# Side chains at a nanobody's interface with acyl carrier protein

The target is an acyl carrier protein from Actinomycetes.

Target sequence: MPESSDRAEVFEGLAHIISNILKIPLDRITEESRITDLALVESIKLLRIAGKMERQFGIELEDDVLFQKAPLGDIANEVVALRRAARDEQRSAA

Starting nanobody, numbered sequentially: EVQLVESGGGLVQAGDSLRLSCTASGRTSSIKSVAWFRQAPGKEREFVSVIFPRVRVTDYADSVRGRFSISADSAKNTVYLQMNSLKPEDTAVYYCAVSVRPRGGGWEEPSELDHWGQGTQVTVSS

Predicted structure:
């Protein structure tokens, strides 16, 4: 299923970005995790994580997306939705 | 398009203060961050400071932390760099630059910035 593969790719990419920037072992990061439960995080690092996600997934995020304290699975769902919207606009322009 | 104009540079003595301004015009609603860079003679542009105005987050290069302060006046589309306790090593052309979308999370790299001002000279004599 393209949608389930897309979601798995998104969550794995998100987890790697968080692991690298926050120095948290990858196996500690789950869909139920909230960034504030994983580490004490400076606001500048949240913005760096968001920027890496935008670059990797070709999407635009609001600056405060990671400040919302949502579970990472919910953030991944939002990223999947944003990727689909970008693909749909590109297909319409074609 | 976004246009940027820096002002406030000049010649000062070591220990003095200066305030630089960066005023944006054009499609300013697309701006996500504003950064200051500087370039000394014979060197590459280096990161000085950044502000993300919507979330009020700032950062600084270690060489200026504690001496420089970045702030924004959204009503005037202007960002300020307050430079205190200036040293001869701060002598450079100072540039403001902005990031729009998409960004890569590496705002310290000049290649990550989308629009640049013309620069303003700061000279600090001993």
């Amino acid at each position: 299923m393209p949608e389930s593969s897309d979601r798995a790719e998104v969550f794995e990419g998100l987890a790697h970005i968080i692991s690298n920037i926050l120095k948290i072992p990858l196996d500690r990061i789950t869909e139920e995790s909230r960034i504030t439960d994983l580490a004490l995080v400076e606001s500048i690092k949240l913005l760096r994580i968001a920027g890496k996600m935008e670059r990797q997934f070709g999407i635009e995020l609001e600056d405060d997306v990671l400040f919302q304290k949502a579970p990472l699975g919910d953030i991944a769902n939002e990223v999947v939705a944003l990727r689909r919207a970008a693909r749909d606009e590109q297909r319409s322009a074609a | 398009e976004v246009q940027l104009v820096e002002s406030g540079g000049g010649l000062v003595q070591a220990g003095d203060s200066l305030r630089l301004s960066c005023t944006a015009s054009g499609r300013t609603s697309s701006i996500k961050s504003v950064a200051w860079f500087r370039q000394a003679p014979g060197k590459e542009r280096e990161f000085v400071s950044v502000i993300f105005p919507r979330v009020r987050v700032t950062d600084y290069a270690d060489s200026v932390r504690g001496r420089f302060s970045i702030s924004a006046d959204s009503a005037k589309n202007t960002v300020y760099l307050q430079m205190n306790s200036l040293k001869p090593e701060d002598t450079a052309v100072y540039y403001c630059a902005v990031s729009v979308r998409p960004r890569g999370g590496g705002w310290e790299e000049p290649s990550e910035l989308d629009h640049w001002g013309q620069g303003t000279q700061v000279t600090v004599s001993s």

All structures and binding effects here are computed predictions rather than laboratory measurements.

## CDR2 and the CDR3 glycines

Trial 1. Is p.Arg54Ala with p.Gly104Trp a gain, a loss or neutral for binding, relative to the template (the best design so far)?

Prediction: A large loss. In the template, CDR2's Arg54 only grazes target Asp63, and CDR3's Gly104 grazes target Gly51, Lys52 and Arg55. The variant has no reliable pose. Tryptophan may be too bulky beside the target helix, but either substitution could be responsible.

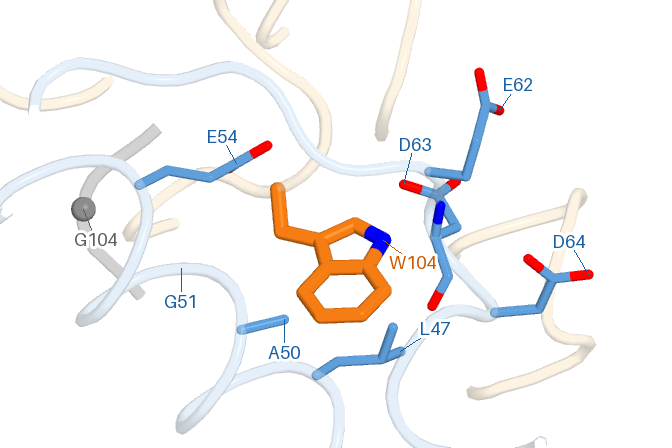
p.Gly104Trp, laid onto the template's pose near target Gly51 and Glu54, with the old side chain gray, the new one orange and target residues blue. Only one of the repeated predictions is pictured each time, with dashes for its possible hydrogen bonds; the discussion ignores those that don't recur across predictions.

Trial 2. Do p.Val55Leu and p.Gly106Gln make the association less stable?

Prediction: Yes, it becomes less stable. CDR2's Leu55 rests against target Leu47 and Asp63 as valine did, while CDR3's Gln106 brushes target Lys52 as well as Arg48. Binder Arg54 and Asp59 even gain salt bridges, so the contacts do not explain the decline.

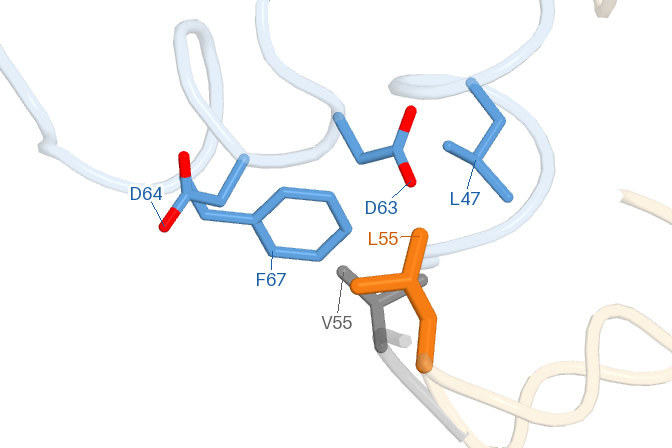
p.Val55Leu beside target Leu47, Asp63, Asp64 and Phe67.

## CDR3 along the target helix

Trial 3. How does the p.Pro102Leu variant bind compared with the template?

Prediction: More tightly. CDR3's Pro102 hardly reaches target Ile59, whereas leucine packs against target Ala50, Gly51, Glu54 and Asp63 and makes a backbone hydrogen bond to Glu54. The small alanine and glycine probably leave a hollow that leucine fills. Binder Lys32 and Arg54 also gain salt bridges to target Glu62. This variant becomes the template.

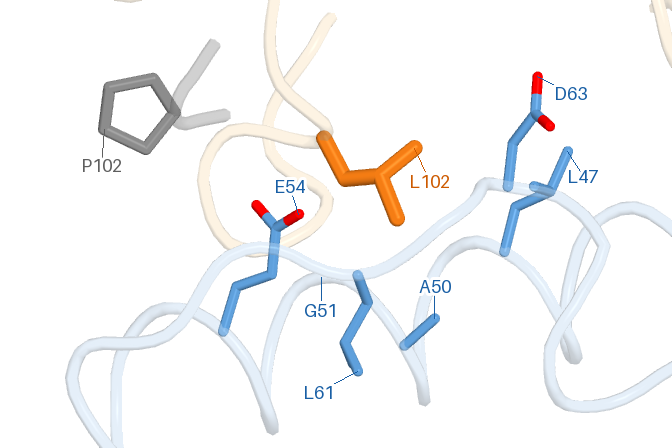
p.Pro102Leu near target Ala50, Gly51 and Glu54, with the old binder laid onto the new pose.

Trial 4. Would p.Asp59Leu with p.Leu102Phe leave the nanobody binding any differently?

Prediction: Yes, far more weakly. In the template, CDR2's Asp59 touches target Ile44 and pairs with Arg48, while binder Leu102 lies against the helix. No dependable pose emerges for the variant. The missing charge, an oversized aromatic ring or both may be responsible.

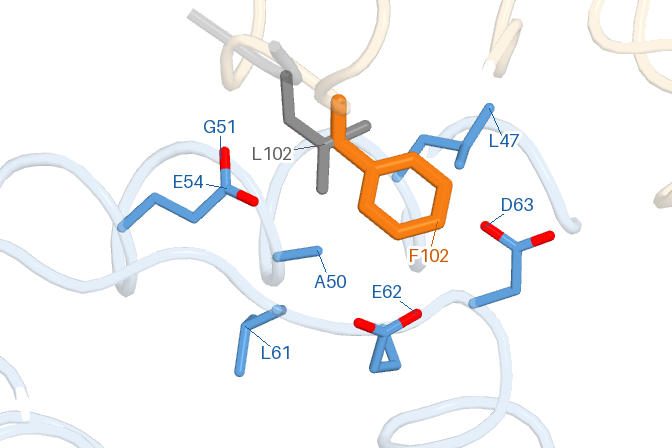
p.Leu102Phe near target Leu47, Ala50, Gly51 and Glu54.

Trial 5. Would the p.Ser99Ala variant bind more weakly or more strongly?

Prediction: Probably neither; it is roughly equal. This CDR3 position makes no lasting target contact as serine or alanine. Binder Asp59 loses its salt bridge to target Arg48 at no evident cost. The template stays.

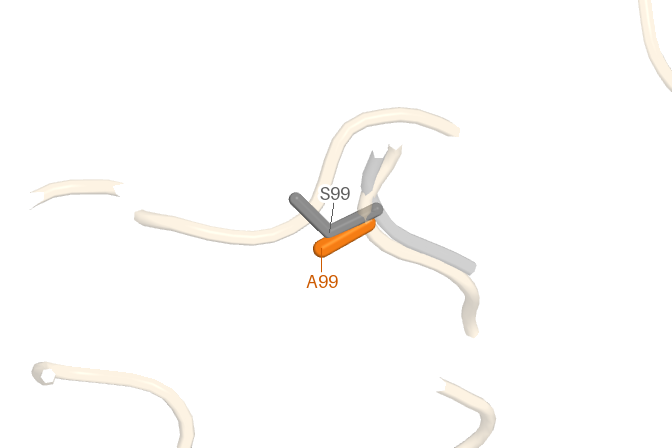
p.Ser99Ala, with no target residue close enough to draw.

Trial 6. Does p.Arg103Glu weaken binding?

Prediction: No, binding looks unaffected. CDR3's Arg103 only skims target Glu54. Glutamate adds a backbone hydrogen bond to that residue and a salt bridge to target Arg55, but binder Lys32, Arg54 and Asp59 each lose a salt bridge. These changes may cancel, and the substitution is not kept.

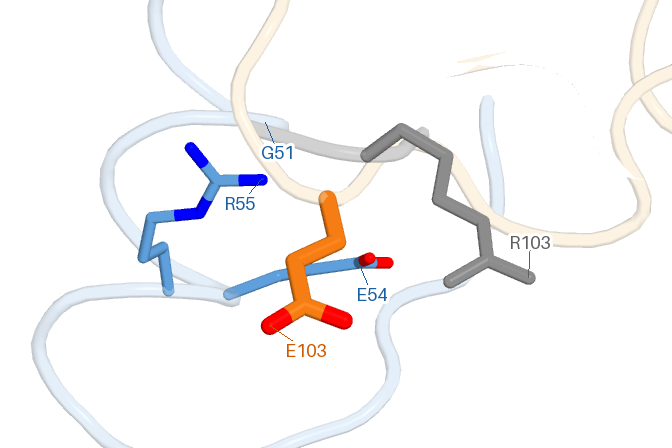
p.Arg103Glu beside target Gly51, Glu54 and Arg55.

## The acidic patch and its neighbors

Trial 7. Is p.Lys32Arg with p.Arg103Asn a gain, a loss or neutral for binding?

Prediction: A gain. CDR1's Lys32 pairs with target Glu62, whereas arginine bridges to target Glu54, Glu60 and Asp63 and hydrogen-bonds to the Leu61 backbone. Its broad guanidinium group can serve several acceptors at once, plausibly outweighing salt bridges lost at binder Arg54 and Asp59. Binder Asn103 merely brushes target Arg55, though its share of the gain is unknown. Both substitutions enter the template.

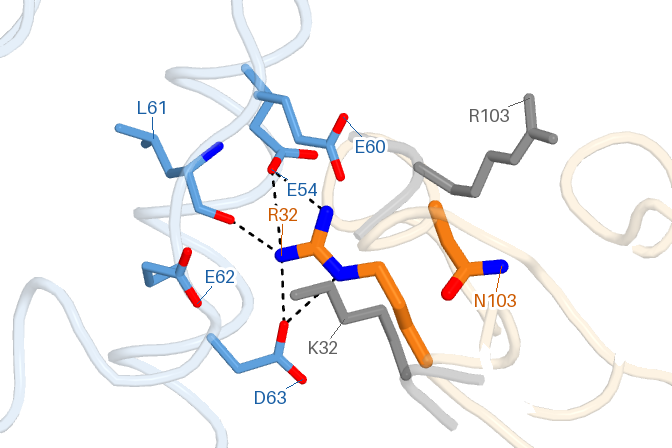
p.Lys32Arg and p.Arg103Asn, with target Glu54, Glu60, Leu61, Glu62 and Asp63.

Trial 8. Do p.Arg54Ala and p.Asp59Met make the association less stable?

Prediction: Yes, stability falls. Binder Ala54 still touches target Asp63 but cannot form arginine's salt bridge. Binder Met59 keeps the contact with target Ile44, yet removes a negative charge near Arg48. Poorer charge matching at either position could account for the loss.

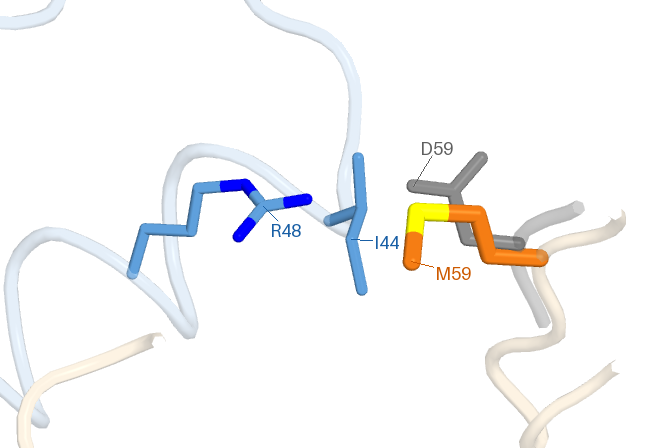
p.Asp59Met beside target Ile44 and Arg48.

Trial 9. How does the variant with p.Arg54Ser and p.Asn103Pro bind compared with the template?

Prediction: More weakly. Binder Ser54 trades the salt bridge to target Asp63 for a hydrogen bond. Binder Pro103 meets target Leu47, where asparagine brushed Arg55. Despite new backbone hydrogen bonds, binder Leu102 loses target Gly51 and binder Trp107 loses target Leu47. Proline may reshape the loop, although the missing charge could matter too.

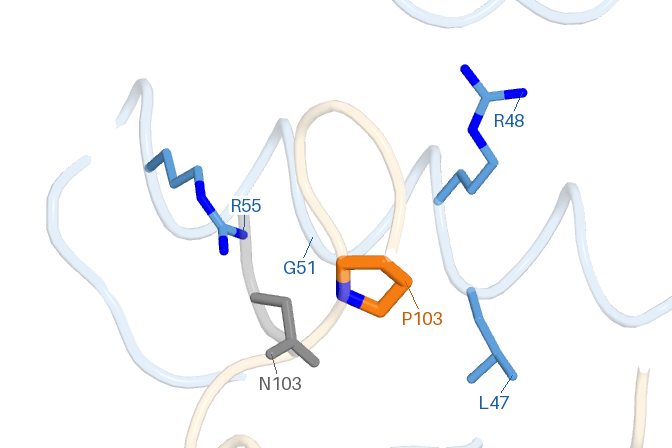
p.Asn103Pro near target Leu47, Arg48, Gly51 and Arg55.

## The helical face and adjoining loop

Trial 10. Would p.Leu102Arg with p.Gly104Pro leave the nanobody binding any differently?

Prediction: Yes, much more weakly. Binder Arg102 finds no steady contact where leucine covered target Ala50, Gly51 and Glu54. Binder Pro104 settles against target Gly51, but binder Gly105 loses its backbone hydrogen bond to target Arg48, and Arg32 and Arg54 of the binder each lose a salt bridge. Both the added charge and the stiffer backbone may disturb the fit.

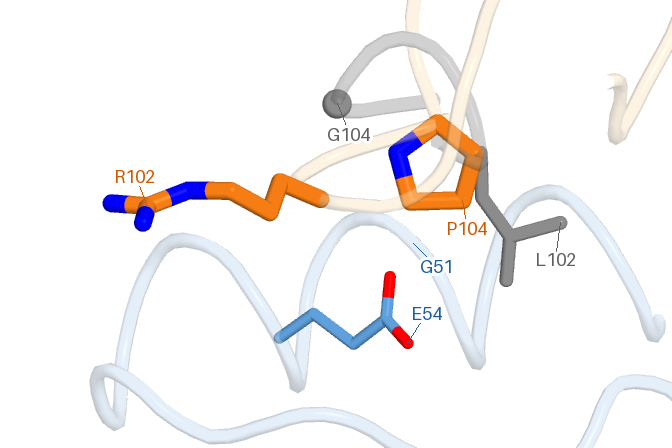
p.Leu102Arg and p.Gly104Pro near target Gly51 and Glu54, with the old binder laid onto the new pose.

Trial 11. Would the variant with p.Val57Ile and p.Trp107Tyr bind more weakly or more strongly?

Prediction: More weakly, most likely. CDR2's Ile57 keeps valine's contacts with target Ser43, Ile44, Leu47 and Phe67. In CDR3, Trp107 covers target Ile44, Leu47 and Arg48, whereas tyrosine packs only against Ile44 and hydrogen-bonds to Arg48. Binder Gly105 also loses its bond to target Arg48. The smaller ring is a plausible cause, though it is not tested alone.

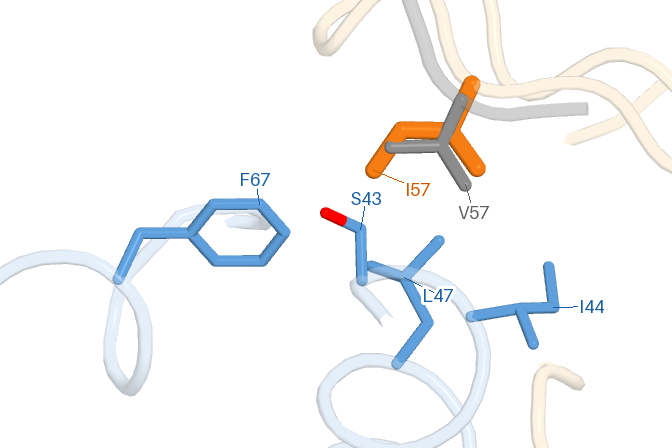
p.Val57Ile among target Ser43, Ile44, Leu47 and Phe67.

Trial 12. Does p.Arg32Gly weaken binding?

Prediction: Yes, greatly. Glycine makes no lasting target contact, giving up arginine's salt bridges to target Glu54, Glu60 and Asp63 and its hydrogen bond to the Leu61 backbone. Because this substitution comes alone, it points to the side chain at binder position 32 as an anchor in the acidic patch.

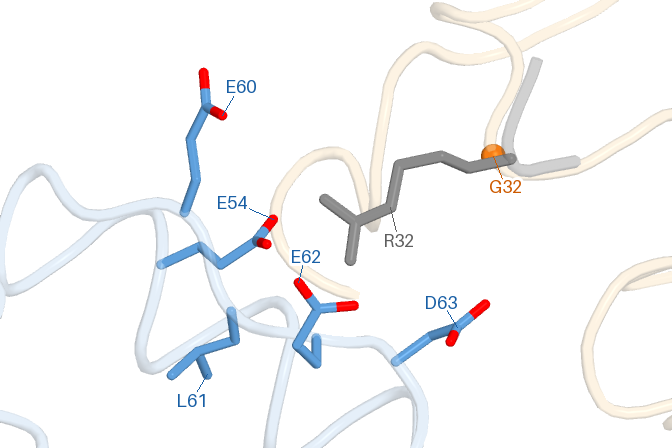
p.Arg32Gly beside target Glu54, Glu60, Leu61, Glu62 and Asp63.

Trial 13. Is p.Leu102Ile a gain, a loss or neutral for binding?

Prediction: Neutral. Isoleucine keeps leucine's contacts with target Gly51 and Glu54, exchanges Ala50 for Leu47 and makes a backbone hydrogen bond to Glu54. The site seems to accept either branching of an aliphatic side chain this size. Leucine remains in the template.

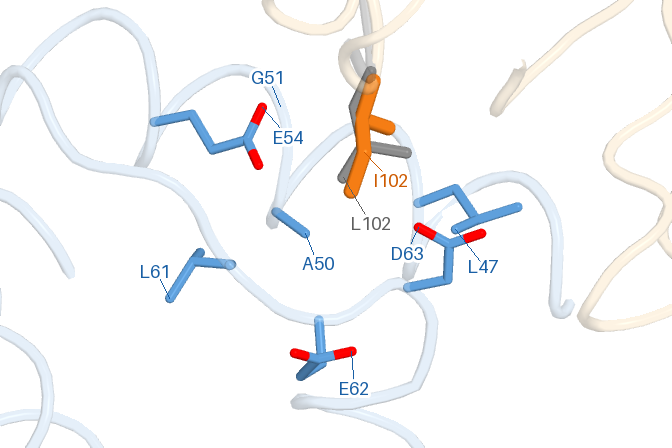
p.Leu102Ile near target Leu47, Ala50, Gly51 and Glu54.

Trial 14. Do p.Phe52Val and p.Glu108Asp make the association less stable?

Prediction: Yes, far less stable. In the template, CDR2's Phe52 lies against target Ile44 and Leu47, and CDR3's Glu108 pairs with target Arg48. The variant yields no trustworthy pose. Both replacements are shorter, so lost hydrophobic cover, a charge that falls short or both may be involved.

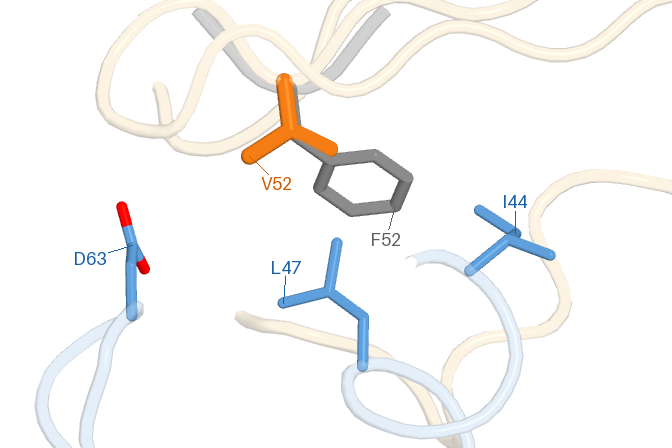
p.Phe52Val near target Ile44, Leu47 and Asp63.

## CDR3 and the surrounding contacts

Trial 15. How does the variant with p.Arg101His and p.Leu113Tyr bind compared with the template?

Prediction: More tightly. CDR3's Arg101, which forms salt bridges in the starting design, now only grazes target Glu54, and histidine grazes Glu54 and Arg55. Binder position 113 has no steady target contact before or after. Elsewhere, binder Asp59 regains target Arg48 and binder Leu102 reaches target Leu47, while binder Phe52 loses target Ile44. The benefit may be indirect, as neither new side chain's contacts explain it. Both substitutions join the template.

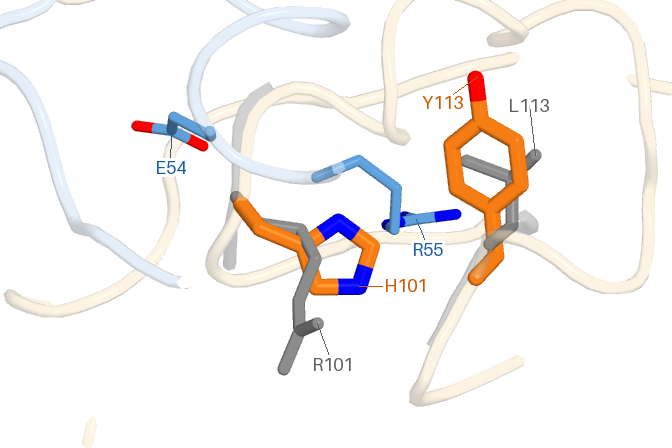
p.Arg101His and p.Leu113Tyr, with target Glu54 and Arg55.

Trial 16. Would p.Gly104Asn leave the nanobody binding any differently?

Prediction: No, essentially no differently. Where glycine skims the helix, asparagine packs against target Lys52 and Arg55 and makes a backbone hydrogen bond to Lys52. Lost loop flexibility may offset these added contacts. The template is unchanged.

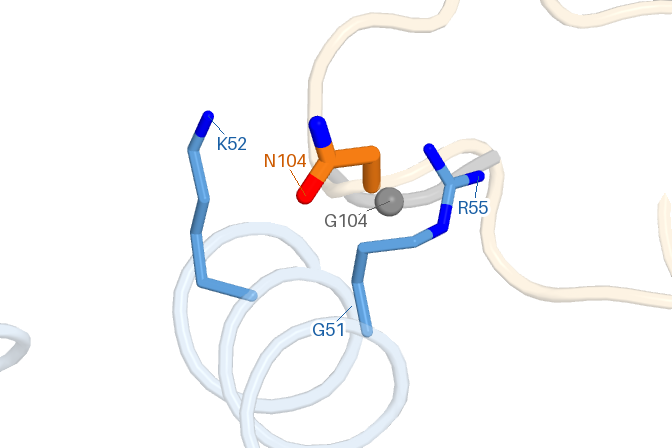
p.Gly104Asn beside target Gly51, Lys52 and Arg55.

Trial 17. Would the variant with p.Val57Trp and p.Glu108Gln bind more weakly or more strongly?

Prediction: Much more weakly, most likely. Binder Trp57 keeps target Ser43 and Ile44 but loses valine's contacts with Leu47 and Phe67, suggesting a poor fit. Uncharged Gln108 gives up the salt bridge to target Arg48, and binder Asp59 and Gly105 lose their bonds to that arginine too. The two substitutions' effects cannot be separated.

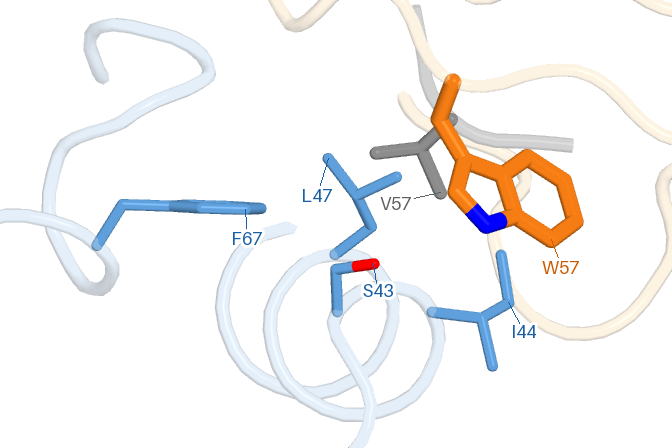
p.Val57Trp near target Ser43, Ile44, Leu47 and Phe67.

## What this target wants from a binder

The best design is the template from trial 15, carrying p.Lys32Arg, p.Arg101His, p.Pro102Leu, p.Arg103Asn and p.Leu113Tyr. It is predicted to bind far better than the starting nanobody, with a confidently modelled interface.

Final sequence: EVQLVESGGGLVQAGDSLRLSCTASGRTSSIRSVAWFRQAPGKEREFVSVIFPRVRVTDYADSVRGRFSISADSAKNTVYLQMNSLKPEDTAVYYCAVSVHLNGGGWEEPSEYDHWGQGTQVTVSS

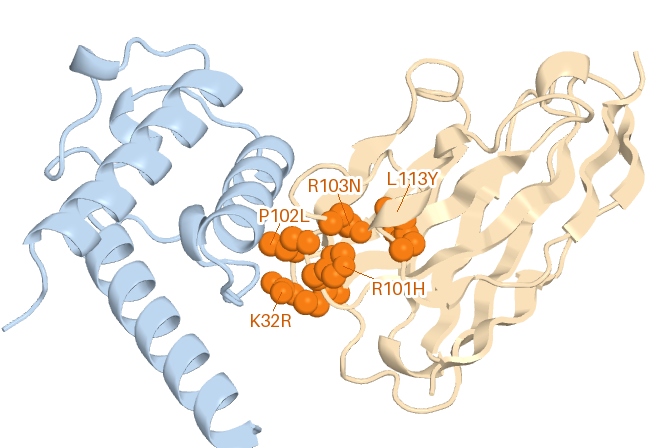
The final complex, with the target pale blue, the binder pale orange and side chains that differ from the start as orange spheres.

The predictions favor positive charge facing the target's acidic patch: binder Arg32 at Glu54, Asp63 and the Leu61 backbone, with binder Arg54 also at Asp63. They favor leucine or isoleucine at binder position 102, against the helix around target Gly51. Single substitutions support positions 32 and 102 most directly.

The hydrophobic surface of target Ile44, Leu47 and Phe67 is covered by the binder's aromatic Phe52 and Trp107 and compact Val55 and Val57. Target Arg48 meets binder Asp59, Glu108 and the Gly105 backbone, while target Arg55 pairs with binder Glu112.

The predictions argue against removing the side chain at binder position 32. More tentatively, since these changes come in pairs, they disfavor shrinking the aromatics, enlarging the valines, neutralizing residues 54, 59 or 108, and placing phenylalanine or arginine at 102, proline at 103 or 104, or tryptophan at 104. Extra contacts at 103 or 104 do not by themselves improve predicted binding.